Mutations in a minibinder designed against oxidized purine nucleoside triphosphate hydrolase

The target is oxidized purine nucleoside triphosphate hydrolase from Actinomycetes.

Target sequence: MPLQSTCLCLLVRDGADGVREILLGHKKTGFGRGKIVALGGHVEPGESPAVAAAREVKEESGLLVAADALTESARITFLFPERPAWDMEVAVFSATDWTGEPAETAEIRPCWFPVTALPFDRMWDDGKRWLPRVLDGERLRAAFSYAADNETVAAATITPLT

Starting binder sequence: MKKIGEVWIPYPLSDDFDYDKFRKQKKNPLYTFLTMVAVIALEVNIDTVIIEIGDKQYKVDIKKVKKYVMQFDGEEFPVLRVEIEITEL

In silico complex, binder last:
């Protein structure tokens, strides 16, 4: 089974209290159901990861983001030795400009979270290792290998690109 | 403490190559992870990568890279043999 090509889009805004906020969502269906995740999904054949990220943001939240305005903030490989079909490469993009307001869909319920109080205990175990660094402006290449429980990270590498 | 090892990477690193077939040659999840560490090092053109396994950190140095042709399931395909040195930090 080939490595899945996927994307995530980190939408960041200034909050009313001066603390930046990131748009995450409560996953209602599919892979990661029950977790809080960033918006994203599979990259379709013939589609660039940036175009996929913009499309997924629109499908999952109604927000319109220009694909050519997205900045690639990380590229991450996830390995699940007990479930190799879950192995994936994720292109992570960041955006600070969009049109519309996020709305709940059948797939996800979007919610704003302050970057100072991210819900790591309800996210995949890798998030606490890379998400804060991307939010601080780092570009990253990383890989995570999960333990047999498919819940905890057993091995990790993070390489800053800049 | 240093250990010398090697990983084998399909070459080129993309396309229709069946990674599941190739990975069946591996002995354990650590080998698969170290293979990806080597892939990343080659992609970003660095020769040293820091990894975490459990609570411990290790330095992985890329020592030698050499091209070979390997047979798997009756097929021949190009691979890279990557010699690595692993040092506990």
């Amino acid at each position: 089974m080939p490595l899945q090509s996927t994307c995530l889009c980190l939408l960041v805004r200034d909050g009313a209290d001066g603390v930046r906020e990131i748009l995450l969502g409560h996953k209602k269906t599919g892979f990661g159901r029950g977790k809080i995740v960033a918006l994203g999904g599979h990259v379709e054949p013939g589609e660039s990861p940036a175009v996929a990220a913009a499309r997924e943001v629109k499908e999952e939240s109604g927000l319109l983001v220009a694909a050519d305005a997205l900045t690639e903030s990380a590229r991450i490989t996830f390995l699940f030795p007990e479930r190799p079909a879950w192995d994936m490469e994720v292109a992570v993009f960041s955006a600070t400009d969009w049109t519309g307001e996020p709305a709940e869909t059948a797939e996800i319920r979007p919610c704003w979270f302050p970057v100072t109080a991210l819900p790591f205990d309800r996210m995949w175990d890798d998030g606490k290792r890379w998400l804060p660094r991307v939010l601080d402006g780092e570009r990253l290449r990383a890989a995570f290998s999960y333990a047999a429980d498919n819940e905890t990270v057993a091995a990790a590498t993070i390489t800053p690109l800049t | 403490m240093k250990k010398i090892g090697e990983v084998w990477i399909p070459y080129p690193l993309s396309d229709d190559f069946d990674y599941d077939k190739f990975r069946k040659q591996k002995k354990n999840p650590l080998y698969t992870f170290l293979t990806m560490v080597a892939v990343i090092a080659l992609e970003v053109n660095i020769d040293t990568v820091i990894i975490e396994i459990g609570d411990k950190q290790y330095k992985v140095d890329i020592k030698k890279v050499k091209k070979y042709v390997m047979q798997f399931d009756g097929e021949e395909f190009p691979v890279l043999r990557v010699e690595i040195e692993i040092t506990e930090l």

All structures, and all gains or losses in binding, are computed rather than measured.

The first trial mutates the starting binder, the initial template, changing Phe33 to Tyr and Glu52 to Lys. Phe33, on helix 2, lies against the target's Ala143, Ser145 and Ala155 to Thr157, while Glu52, on strand 2, pairs its backbone with target Ala156. The variant ranks far lower and cannot be placed reliably. An added hydroxyl may crowd this shallow patch, but the charge reversal could also be responsible.

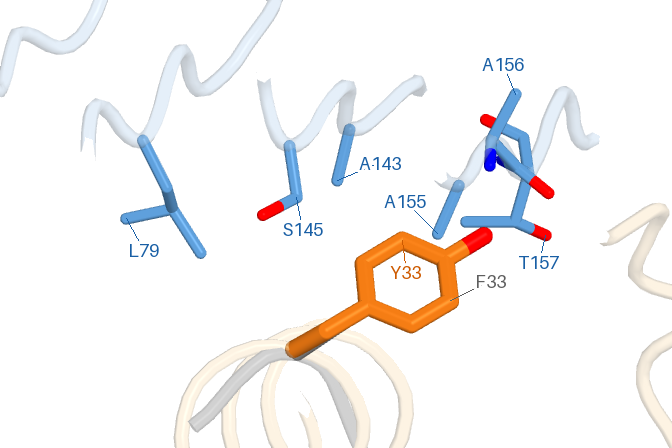
Phe33 to Tyr, overlaid on the template's pose near target Ala143, Ser145 and Thr157, with the old side chain gray, the new one orange and target residues blue. The close-ups each come from a single predicted structure, whose polar contacts are dashed; the description keeps to bonds found in a majority of the models.

Trial 2 changes Asp18 to Ser, Asp20 to Ser, Phe33 to Leu and Glu43 to Asp. Asp18 grazes target Met1, Asp20 hydrogen-bonds to its backbone, Phe33 covers its patch, and Glu43 forms salt bridges with target Arg75 and Arg141. Predicted binding weakens sharply. The serines largely release Met1, Leu33 misses Thr157, and Asp43 keeps only Arg141, suggesting that the shorter side chains lack reach.

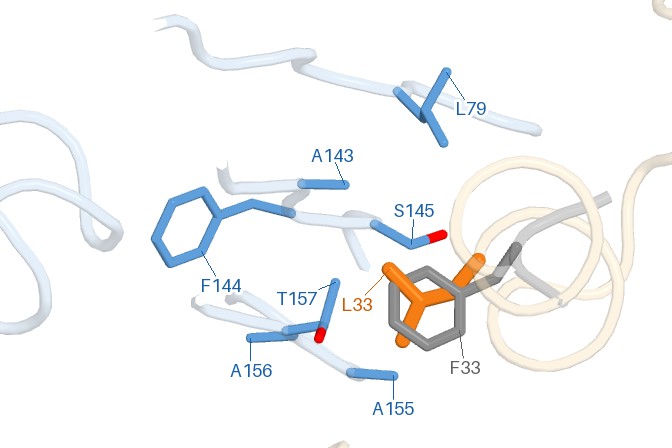
Phe33 to Leu near target Ala143, Ser145 and Thr157.

Trial 3 pairs Arg23 to Leu with Glu52 to Arg. Arg23, on helix 1, forms a salt bridge with target Asp87, and Glu52 adjoins target Ala156. The design ranks far lower, with no dependable binding geometry. Leucine cannot pair with an acid, and position 52 again turns positive; either could matter.

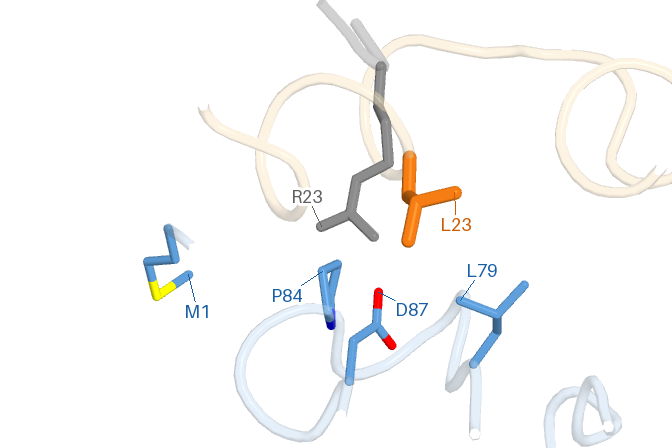
Arg23 to Leu, overlaid on the template's pose near target Pro84 and Asp87.

Trial 4 combines Val37 to Ala, at a helix 2 position skimming target Thr157, with Glu52 to Lys beside target Ala156. Binding is predicted to weaken greatly, and the complex is uncertain. The recurring charge reversal is a suspect, although alanine may also loosen the binder's own packing.

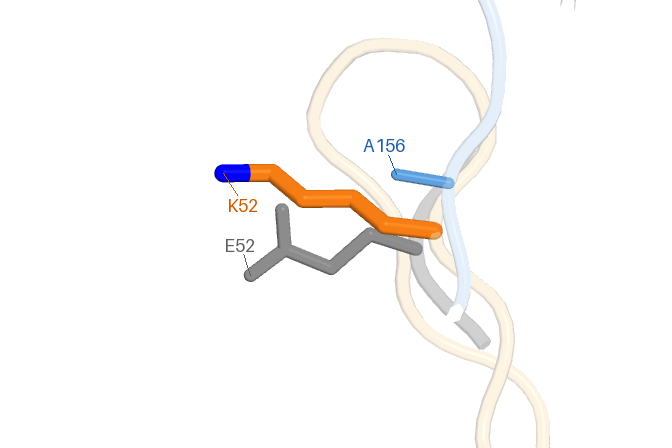
Glu52 to Lys, overlaid on the template's pose beside target Ala156.

Trial 5 introduces Ile40 to Trp on helix 2 and Ile51 to Trp on strand 2, where the isoleucines rest against target Arg141 and Thr157, respectively. The variant ranks far lower. No reliable pose emerges, perhaps because the bulky rings prevent helix and strand from seating together.

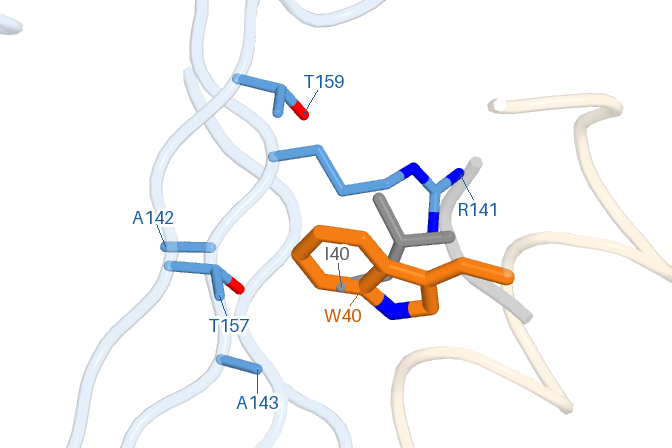
Ile40 to Trp near target Arg141, Ala143 and Thr157.

Trial 6 changes Ile9 to Val, Thr32 to Leu, Val44 to Glu and Ile53 to Val. Ile9 has no lasting target contact, Thr32 brushes target Leu79, and Ile53 brushes Ala154 and Ala155. Val44, on helix 2, lies against target Arg141 and Leu161. This design ranks higher and becomes the template, carrying all four mutations forward. Glu44 forms a salt bridge with Arg141 and hydrogen-bonds to the target's terminal Thr162, while binder Glu43 gives up Arg75. The new acid plausibly suits this basic corner, though its contribution is not isolated.

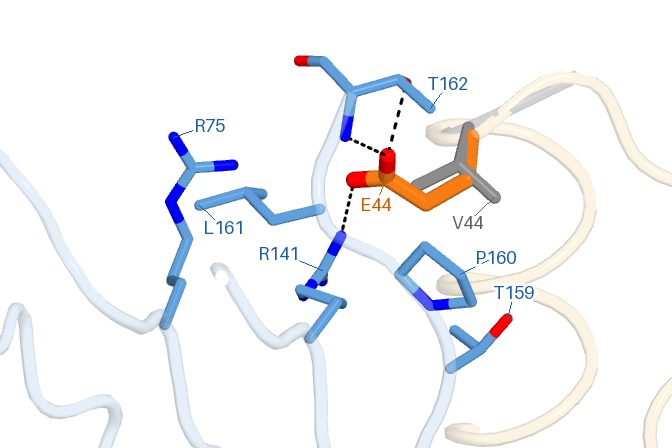
Val44 to Glu near target Arg141, Leu161 and Thr162.

Trial 7 makes Asn28 to Ser in a loop and Arg81 to Ile on strand 4, where neither residue steadily contacts the target. The rank is essentially unchanged, and the template stays. The replacements make no lasting contact either.

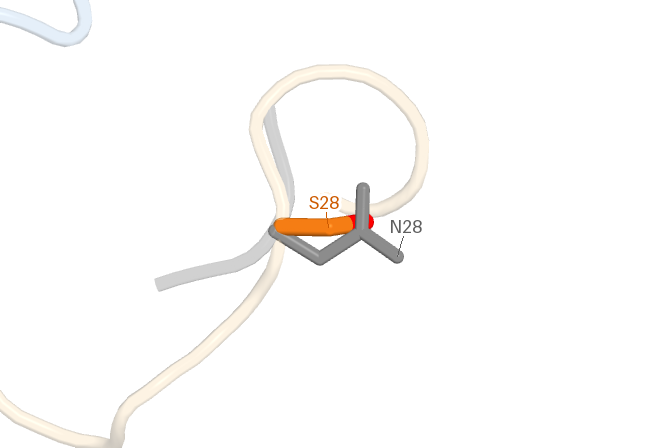
Asn28 to Ser, with no target residue close enough to draw.

Trial 8 changes Glu43 to Gln, Ile46 to Leu, Ile51 to Phe and Glu52 to Lys. The original residues engage target Arg141, Thr159, Thr157 and Ala156, respectively. The mutations are predicted to weaken binding. All keep those partners, but Gln43 offers only a hydrogen bond, and binder Glu44 loses its salt bridge too. Lost charge pairing is a likely cause, and Lys52 may be repelled by target Arg129.

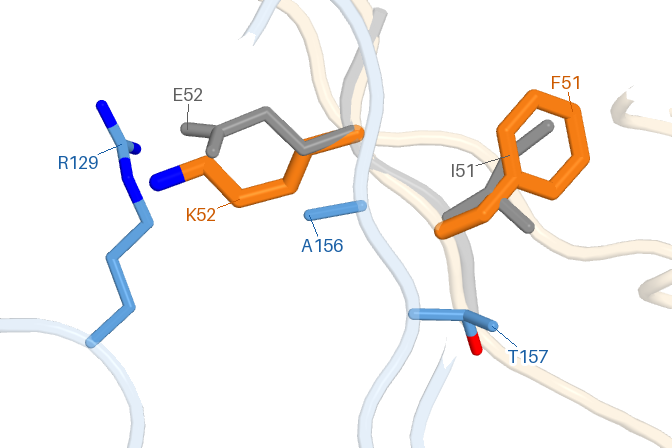
Glu52 to Lys and Ile51 to Phe near target Arg129, Ala156 and Thr157.

Trial 9 tests Val39 to Ala, Glu43 to Ile, Glu44 to Asp and Ile46 to Val. Val39 grazes target Arg141, both glutamates form salt bridges with it, Glu44 also bonds to Thr162, and Ile46 touches Thr159. The variant ranks lower. Asp44 keeps Arg141 but misses Thr162, Ile43 cannot form a salt bridge, and Ala39 and Val46 lose contact. Both charge and length appear useful here.

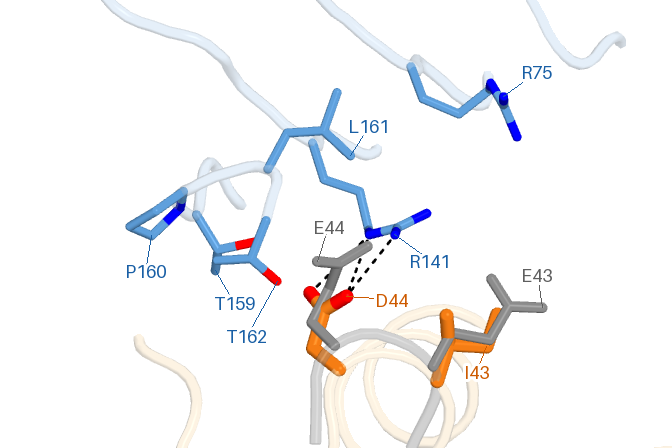
Glu44 to Asp and Glu43 to Ile near target Arg141 and Thr162.

Trial 10 changes Asp18 to Phe, Met36 to His, Ile40 to Asp and Ile51 to Thr. Asp18 now has no steady target contact; Met36 covers target Thr77 and Leu79, Ile40 meets Arg141 and Ala143, and Ile51 meets Thr157. Predicted binding falls steeply. His36 and Thr51 keep their partners, and Asp40 leaves Ala143 but gains a salt bridge with Arg141. That bridge probably cannot repay the cost of burying polar groups in a hydrophobic layer.

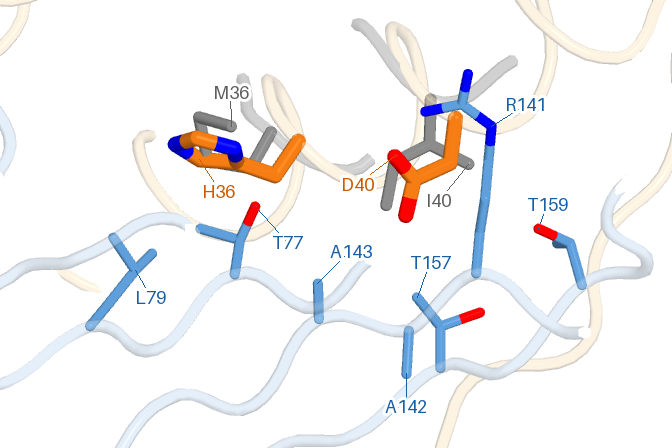
Ile40 to Asp and Met36 to His near target Thr77, Leu79, Arg141 and Ala143.

Trial 11 mutates the binder's ends, Met1 to Asn and Glu88 to Lys, both outside the interface. The design ranks about level with the template, which is retained. Neither new residue engages the target.

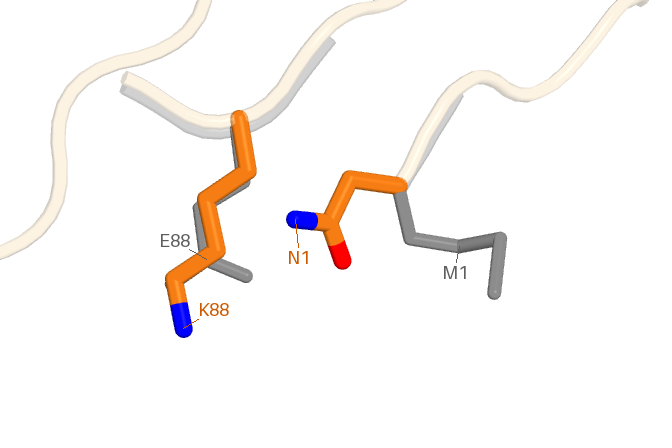
Met1 to Asn and Glu88 to Lys, with no target residue close enough to draw.

Trial 12 combines binder Met1 to Asn, Lys21 to Asp, Met36 to Val and Gly54 to Asn. The first two lack steady target contacts, Met36 covers target Thr77 and Leu79, and Gly54 pairs with the backbone of target Ala154. Predicted binding is roughly preserved, leaving the template in place. Val36 keeps its partners and Asn54 keeps the backbone bond, which presumably explains the tolerance.

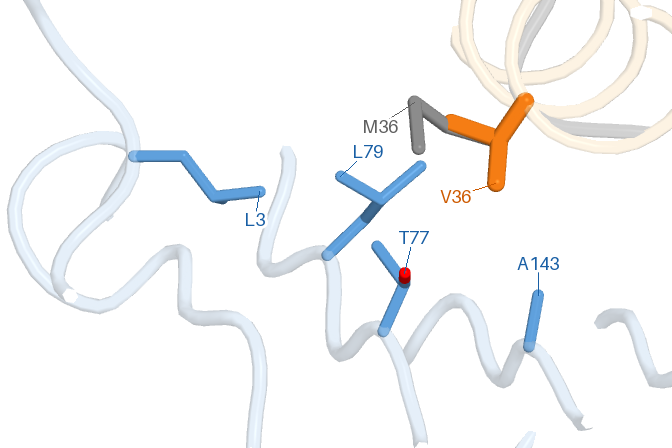
Met36 to Val near target Thr77 and Leu79.

Trial 13 changes Tyr19 to Phe, Phe33 to Met, Ile40 to Val and Glu52 to Tyr. Tyr19, on helix 1, touches target Pro2 and Leu3; the others occupy the patch around target Ala143, Ala156 and Thr157. The variant ranks far lower. Phe19 only skims target Met1, Met33 gains Phe144 but loses Thr157, and Val40 leaves Ala143. Tyr52 keeps the backbone bond without the charge. Poorer coverage by the flexible methionine may contribute.

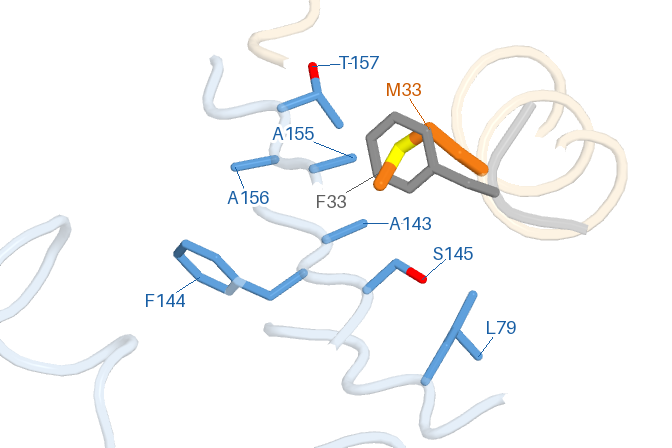
Phe33 to Met near target Ala143, Phe144 and Thr157.

Trial 14 pairs Phe17 to Met, in a loop without steady target contact, with Met36 to Val over target Thr77 and Leu79. The rank holds about steady, and the template is kept. Val36 again maintains both contacts, suggesting that a smaller hydrophobic residue suffices.

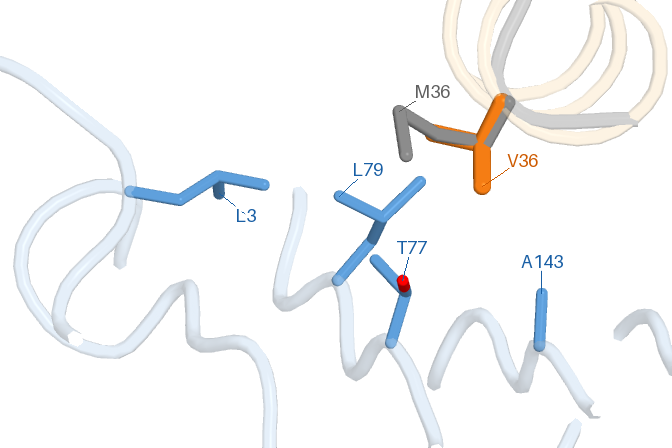
Met36 to Val beside target Thr77 and Leu79.

Trial 15 makes Thr48 to Ser on strand 2 and Glu75 to Lys on strand 4, where neither residue steadily touches the target. The pair is predicted to strengthen binding, and both enter the template. The replacements make no lasting contacts either, so direct interactions do not explain the gain.

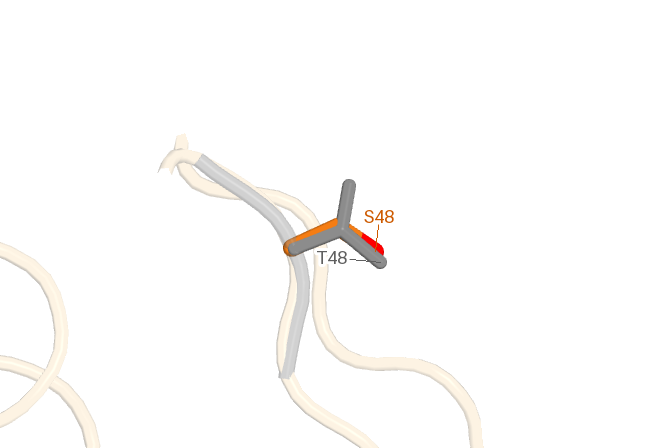
Thr48 to Ser, with no target residue close enough to draw.

Trial 16 changes Glu44 to Lys and Glu52 to Asp. In this template, Glu44 engages target Arg141, Leu161 and Thr162, while Glu52 adds a salt bridge with target Arg129 to its backbone pairing. The design ranks lower. Lys44 bonds to the backbone of target Pro160 and Thr162 but loses Arg141, and Asp52 loses Arg129. Wrong charge at one position and insufficient length at the other are the likely reasons.

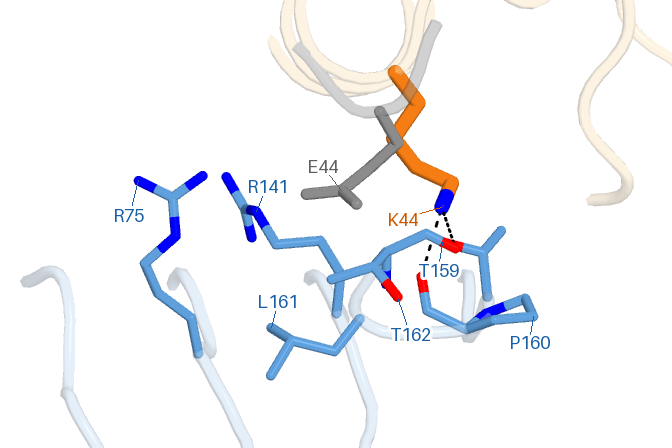
Glu44 to Lys near target Arg141, Pro160 and Thr162.

The best design comes from trial 15. It carries Ile9 to Val, Thr32 to Leu, Val44 to Glu, Thr48 to Ser, Ile53 to Val and Glu75 to Lys, and ranks higher than the start, with a confidently predicted interface.

Final binder sequence: MKKIGEVWVPYPLSDDFDYDKFRKQKKNPLYLFLTMVAVIALEENIDSVIIEVGDKQYKVDIKKVKKYVMQFDGKEFPVLRVEIEITEL

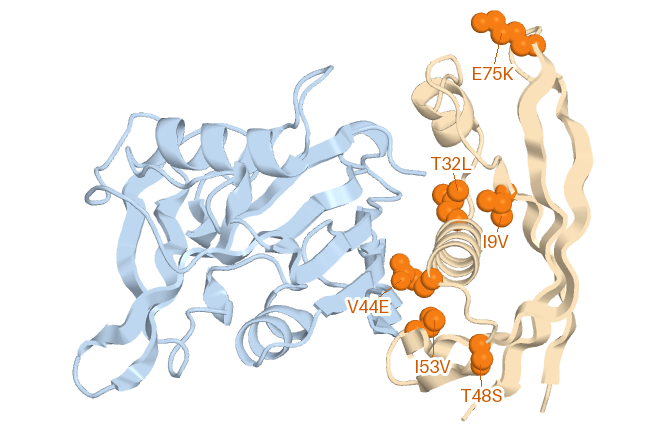
The final complex, with the target pale blue, the binder pale orange and side chains that differ from the start as orange spheres.

Although no mutation was tested alone, the predictions favor a binder whose backbone at positions 50, 52 and 54 pairs with the target strand from Ala154 to Thr157, beside a snug hydrophobic layer. That layer has Phe33 over target Ala143 and Thr157, isoleucines at 40, 46 and 51, and methionine or valine at 36. Around it, they favor glutamates at 43 and 44 for target Arg141 and at 52 for Arg129, with binder Tyr19 and Arg23 engaging target Asp87. They argue against replacing Phe33, putting very bulky or polar residues into the hydrophobic layer, and shortening, neutralizing or reversing those glutamates.